# Minibinder design against a Fusobacteriales winged helix-turn-helix protein

The target is a winged helix-turn-helix domain-containing protein from Fusobacteriales, possibly represented here by a single domain.

Target sequence: MKYSFEKTGAAAGKVWNYLNENGATGIKAMVDNSELKKDEVLLALGWLFREEKIGSEKKGRTIVFFLK

Starting binder, 94 residues: NNKKKFSKKRKREIKKKLKRAIKILDDMEKEKGYPDFTEADLREAKKDLKALLKKVEANENSPKLNQELKLFKVYFIVLELAHEAIQEAKKKSQ

Structure prediction before any mutation:
């Protein structure tokens, strides 16, 4: 992993804002529609999930995340 | 030789999570068509986690390794959620 806690915290803010503006969405959509790379999105989601700021829902073979 | 080692319990727990993460990535690679990860994503992640596991097994203990392990735990949260979605979908298609 080449990422730092500081960069992960910043990415978490960007992902939170994305969810606030777009509603529940999945990993692929976040990567496709943001400046963040896959690893940054995954770390940001994990960060927000650990802080209990987002929930998740299984949708077929994938998962969507939403603000709590 | 002056670096402090992981506690035995912490090392065991981290190794278990790393091995499980690598297995999840292996499973995703074999199943092809996982919507959230490309084959390149899976190869790079597996490579990184295997390297991290080797450092833990060698009893390395550095600020850089500790940072890597903390980020791994965060990454692992989402990896498990994604894996659960795949596994649930497979049960429905059987």
């Amino acid at each position: 992993m080449k990422y730092s806690f500081e960069k992960t915290g910043a990415a978490a803010g960007k992902v939170w804002n994305y969810l606030n503006e777009n509603g529940a969405t999945g990993i692929k959509a976040m990567v496709d529609n943001s400046e963040l790379k896959k690893d940054e999105v995954l770390l940001a989601l994990g960060w927000l999930f650990r802080e209990e700021k987002i929930g998740s829902e299984k949708k077929g073979r994938t998962i969507v995340f939403f603000l709590k | 030789n002056n670096k402090k080692k992981f506690s035995k319990k912490r090392k065991r727990e981290i190794k278990k999570k790393l091995k499980r993460a690598i297995k999840i990535l292996d499973d995703m690679e074999k199943e092809k068509g996982y919507p959230d990860f490309t084959e390149a994503d899976l190869r790079e992640a597996k490579k990184d986690l295997k390297a991290l596991l080797k450092k833990v097994e060698a009893n390395e203990n550095s600020p850089k390794l500790n940072q890597e392990l903390k980020l791994f735990k965060v990454y692992f949260i989402v990896l498990e959620l994604a894996h659960e979605a795949i596994q649930e979908a497979k049960k429905k298609s059987q």

The target's site combines a largely hydrophobic helical surface (F5, L42, L43, L45, G46, W47, F49), a polar edge around K38, and a strand-and-loop segment running from K58 to F65. The binder meets it with helix 3, part of helix 2 and the loop preceding helix 2.

All structures and outcomes here are computational predictions, untested by experiment. Each candidate mutates the baseline, meaning the best binder so far, and is compared with it.

## 1. D36→L

Binder loop residue D36 rests on target I27 and hydrogen-bonds to target T62 and, through its backbone, K38. With leucine here, the candidate is expected to be a weaker binder and is set aside. The I27 and K38 contacts survive, but leucine's side chain cannot hydrogen-bond to T62, which probably accounts for the loss.

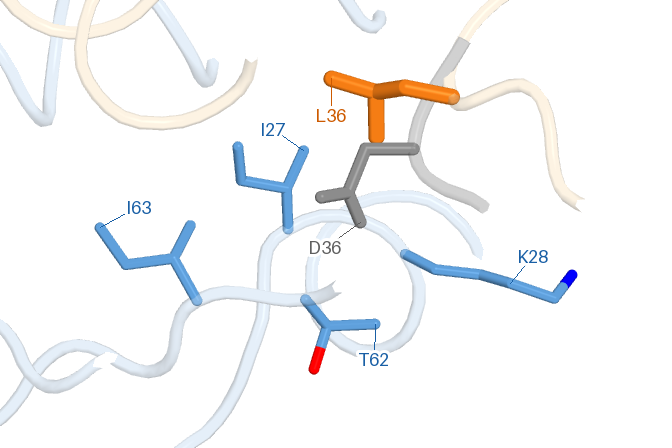
D36→L beside target I27, K28, T62 and I63, with the old side chain gray, the new one orange and target residues blue. The close-ups each come from a single predicted structure, whose polar contacts are dashed; the text follows the consensus of the predictions, so the two can differ.

## 2. A89→I

A89, late in binder helix 3, lies against target R61. Isoleucine is predicted to give a much weaker binder, so alanine stays. The new side chain touches target G60 as well as R61, but its branched bulk may crowd that loop.

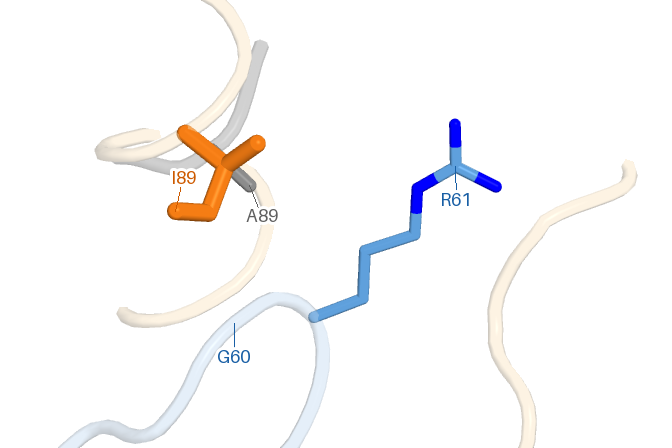
A89→I near target G60 and R61.

## 3. E88→I

On binder helix 3, E88 lies along target K58 and forms a salt bridge with it. A weaker binder is expected from this mutation, which is dropped. Isoleucine still touches K58 but cannot pair with its charge, suggesting that the salt bridge matters.

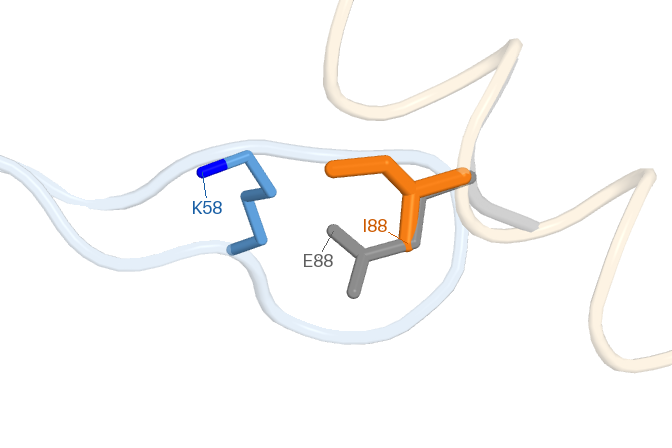
E88→I next to target K58.

## 4. Y34→H and N59→G

Both mutations fall in binder loops: Y34 only grazes target R61, and N59 has no consistent target contact. The pair is expected to make a stronger binder and becomes the baseline. H34 still grazes R61 and G59 remains off the interface, so the contacts do not explain the gain, and neither mutation can be credited alone.

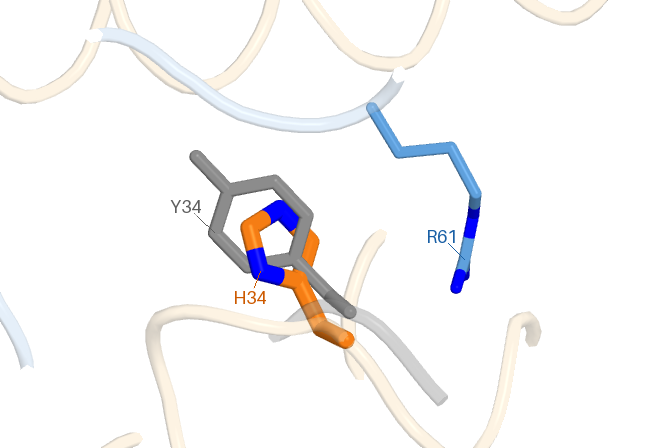
Y34→H near target R61.

## 5. V78→Y and A89→G

In binder helix 3, V78 sits against target L42 and L45, while A89 meets target R61. This candidate is expected to be a far weaker binder and is discarded. No reliable bound arrangement emerges. Tyrosine may be too large for the valine's place, and glycine may loosen the helix, but their effects cannot be separated.

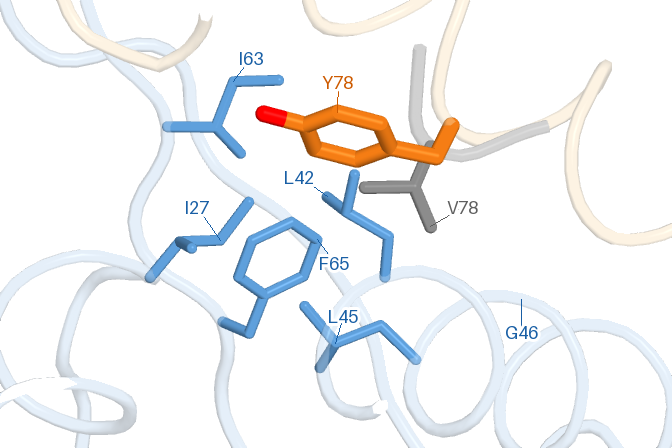
V78→Y among target I27, L42, L45, G46, I63 and F65.

## 6. E31→V

Binder loop residue E31 makes no lasting contact with the target. Valine yields what is expected to be a stronger binder, and it joins the baseline.

V31 packs against target R61, and new hydrogen bonds link the binder's K32 backbone to R61, its H34 to the R61 backbone, and its D36 to the target K28 backbone. Binder D48 also no longer sits close to the like-charged target D39. Although binder P35 and L81 each give up some packing, the loop appears to settle into a better fit.

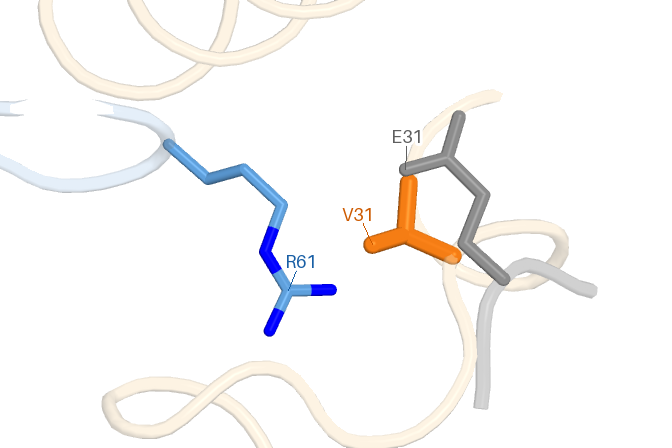
E31→V beside target R61.

## 7. A89→L

Leucine replaces the binder alanine that rests on target R61. The prediction is a weaker binder, and the baseline is unchanged. L89 reaches target G60 and R61, while binder A85 loses contact with target T62. Together with the isoleucine result, this suggests that bulk here disturbs the seating of helix 3.

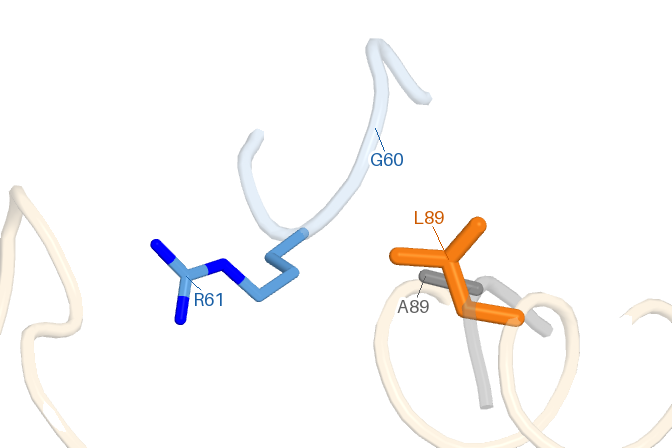
A89→L against target G60 and R61.

## 8. A82→L

A82 in binder helix 3 only brushes target R61 and I63. The leucine candidate is expected to be a comparable binder and is not adopted. L82 reaches target I27, but binder D48 is again near target D39, and that repulsion may offset the added packing.

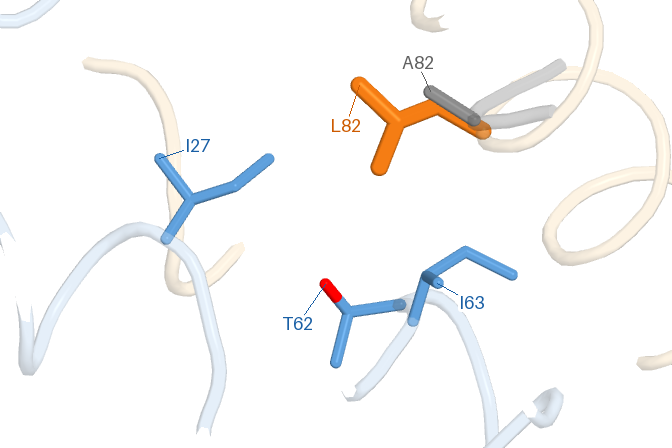
A82→L near target I27, T62 and I63.

## 9. V74→L

V74, on binder helix 3, contacts target L43, G46 and W47. With leucine, the design is expected to be a stronger binder, and the mutation is carried forward. L74 keeps G46 and W47 but leaves L43, and binder Y75 loses target M1. The gain may therefore come from fit: glycine has no side chain, leaving a hollow that leucine could fill more snugly.

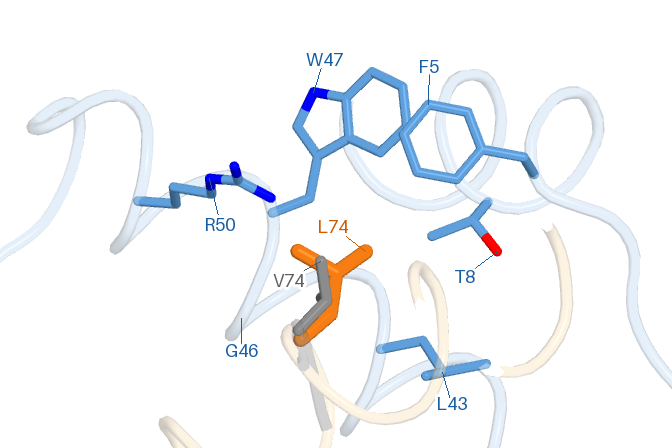
V74→L amid target F5, T8, L43, G46, W47 and R50.

## 10. L74→Y and L81→V

Binder L74 covers target G46 and W47, and binder L81 lies on target F49 and F65. Mutating both is expected to produce a weaker binder, so the leucines remain. Y74 extends to target F5 and R50, while V81 trades both phenylalanines for target I63. Binder I77 also loses target G46 and R50. Crowding by tyrosine, the shorter reach of valine, or both could be responsible.

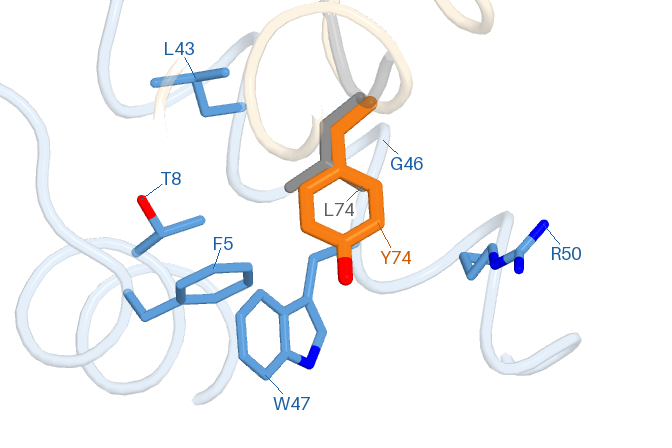
L74→Y amid target F5, T8, L43, G46, W47 and R50.

## 11. D36→N

Binder D36 now hydrogen-bonds to the target K28 backbone, in addition to its contacts with target I27, K38 and T62. Asparagine is expected to make a weaker binder and is not kept. Despite its similar shape, N36 loses the K28 and T62 bonds, and binder V31 and H34 lose their links to target R61. As leucine also fared worse, the carboxylate itself seems to anchor this loop.

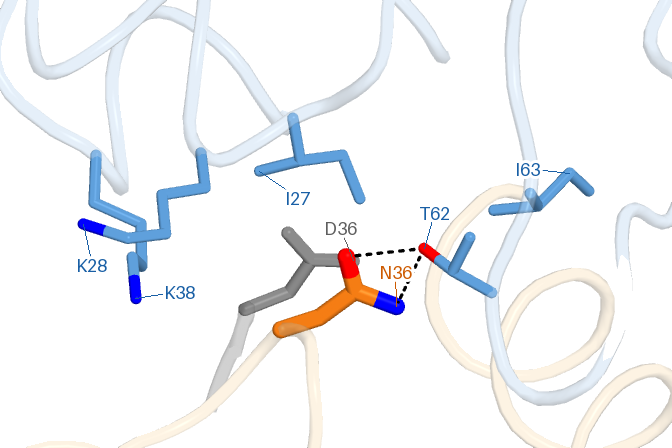
D36→N among target I27, K28, K38, T62 and I63.

## 12. E84→D

E84 on binder helix 3 makes only glancing contact with target K58. Shortening it to aspartate leaves an equivalent binder by prediction, and the baseline stands. D84 keeps the charge and is just as peripheral, which probably explains the lack of effect.

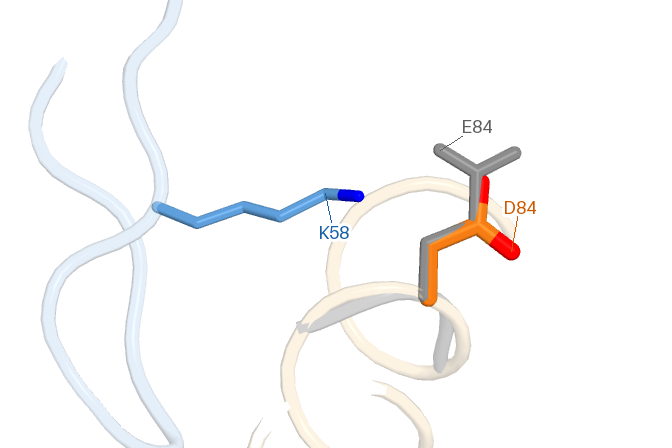
E84→D near target K58.

## 13. Y75→L

Y75 in binder helix 3 leans on target L42. The candidate is expected to be neither a stronger nor a weaker binder, so tyrosine stays. Leucine preserves the L42 contact, implying that a hydrophobic surface suffices without the ring or hydroxyl.

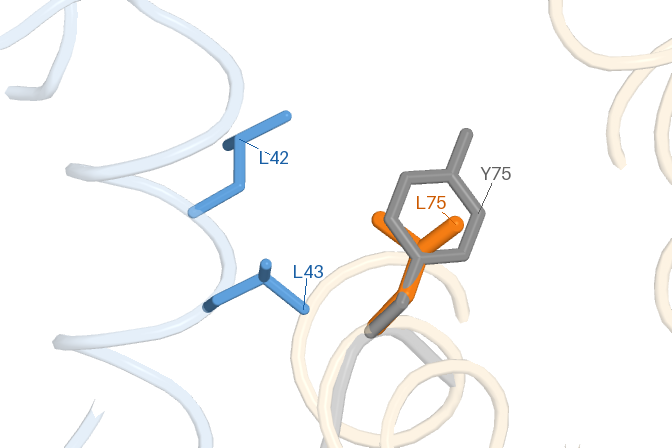
Y75→L beside target L42 and L43.

## 14. A85→M

A85 on binder helix 3 nestles against target K58 and T62. Methionine is expected to give a much weaker binder and is rejected. M85 adds contacts with target R61 and I63, but binder V31, K32 and H34 lose their interactions with R61. The long side chain probably intrudes where the binder's loop meets the target's.

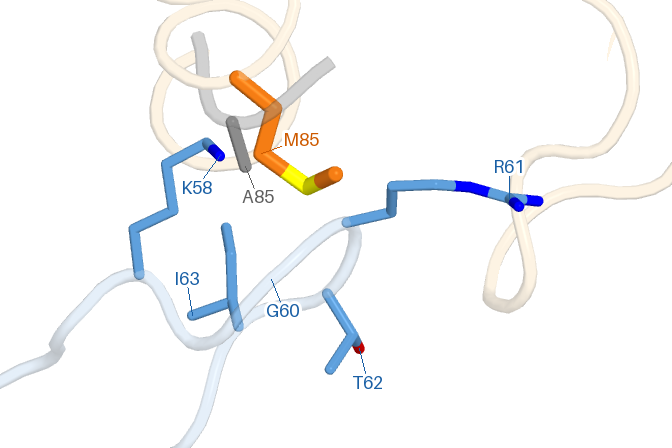
A85→M against target K58, G60, R61, T62 and I63.

## 15. K3→N and A82→M

K3 in binder helix 1 has no stable target contact, and binder A82 skims target R61 and I63. A binder of similar strength is expected, and neither mutation is retained. N3 stays off the interface. M82 packs on target I27 and I63, while binder F37 loses target L42, so gains and losses may cancel.

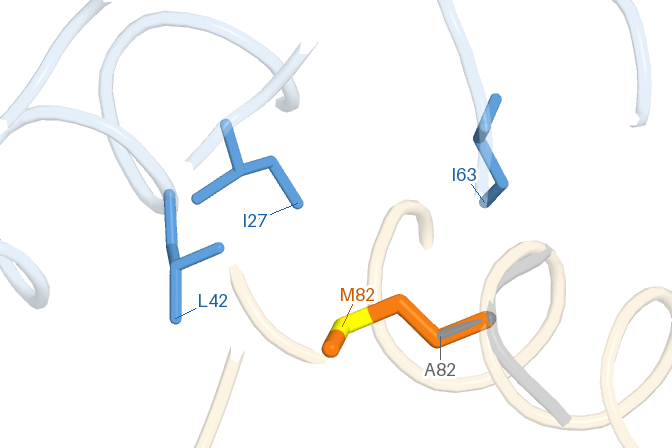
A82→M near target I27, L42 and I63.

## 16. E44→Q and A82→V

E44 in binder helix 2 does not regularly touch the target, while binder A82 lightly meets target R61 and I63. Predicted binding is essentially unchanged, as is the baseline. Q44 gains no contact, and V82 only grazes target I27, R61 and I63. Position 82 appears to accept various hydrophobic residues without rewarding them.

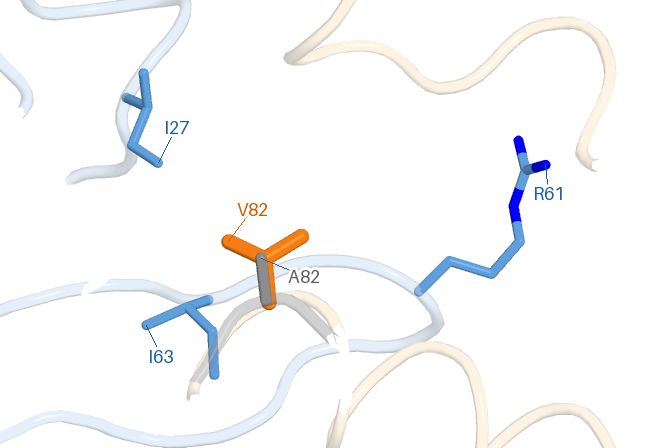
A82→V near target I27, R61 and I63.

## 17. L74→R

Arginine replaces the binder leucine lying over target G46 and W47. The result is expected to be a weaker binder, so leucine is kept. R74 maintains both contacts but brings its positive charge close to target R50, a likely source of repulsion. Farther away, binder V31, H34 and D36 lose contacts with target R61 or K28.

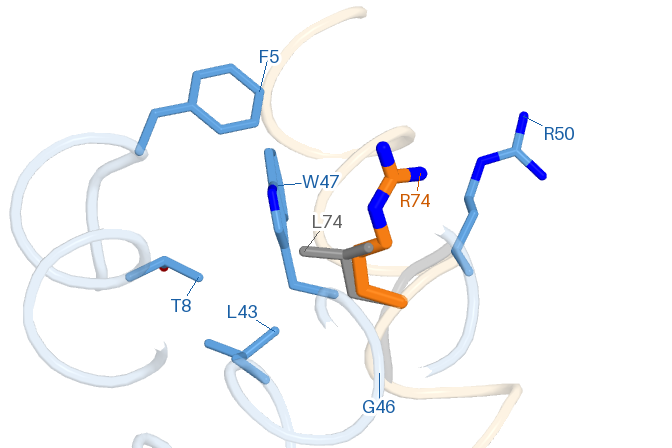
L74→R amid target F5, T8, L43, G46, W47 and R50.

## 18. L65→V

L65 in binder helix 3 has no persistent target contact. With valine, an equally strong binder is expected, and the baseline holds. V65 also stays clear of the target, consistent with the neutral outcome.

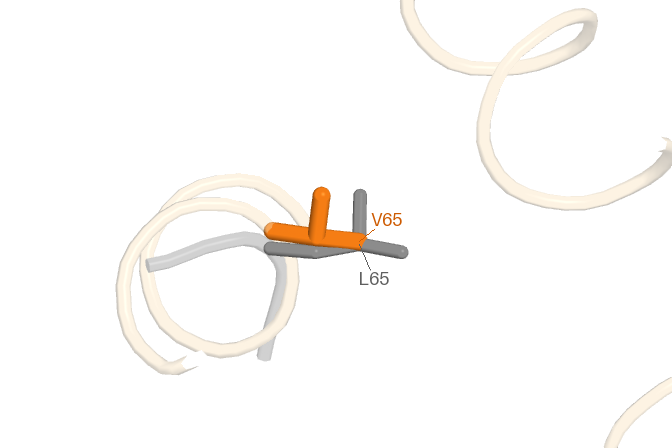
L65→V, with no target residue near enough to be drawn.

## The best design and what the target favors

The best design is candidate 9, which carries E31→V, Y34→H, N59→G and V74→L. It is expected to be a far stronger binder than the starting design, and its interface is modelled with confidence.

Final sequence: NNKKKFSKKRKREIKKKLKRAIKILDDMEKVKGHPDFTEADLREAKKDLKALLKKVEAGENSPKLNQELKLFKLYFIVLELAHEAIQEAKKKSQ

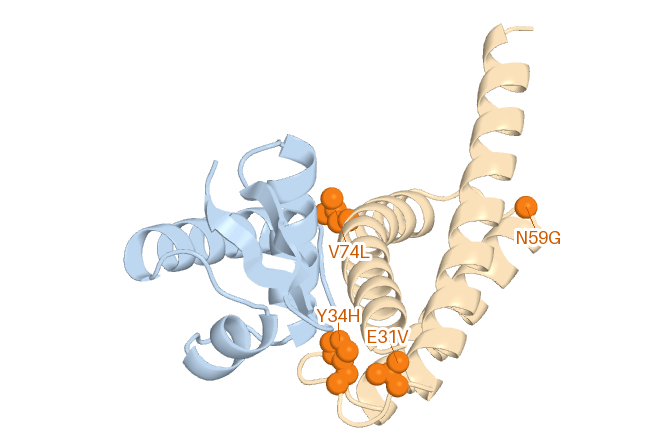
The whole final complex, with the target pale blue, the binder pale orange and side chains that differ from the start as orange spheres.

The predictions favor a stripe of medium-sized hydrophobic side chains on binder helix 3. L71, L74, I77, V78 and L81 cover the target's helical surface, with leucine preferred to valine at position 74. Farther along, binder A85 and A89 should stay small against the target's K58–T62 segment, and binder E88 should keep its salt bridge to target K58.

In the binder's loop, the predictions favor valine over glutamate at position 31, beside target R61, and aspartate at 36 for hydrogen bonds to target T62 and the K28 backbone. Binder positions 65, 75, 82 and 84 tolerate the substitutions tried.

The changes to avoid are added bulk at binder positions 85 and 89, loss of the carboxylate at 36 or 88, and positive charge at 74. Tyrosine at 74 or 78 is also suspect, although each is tested only alongside another mutation.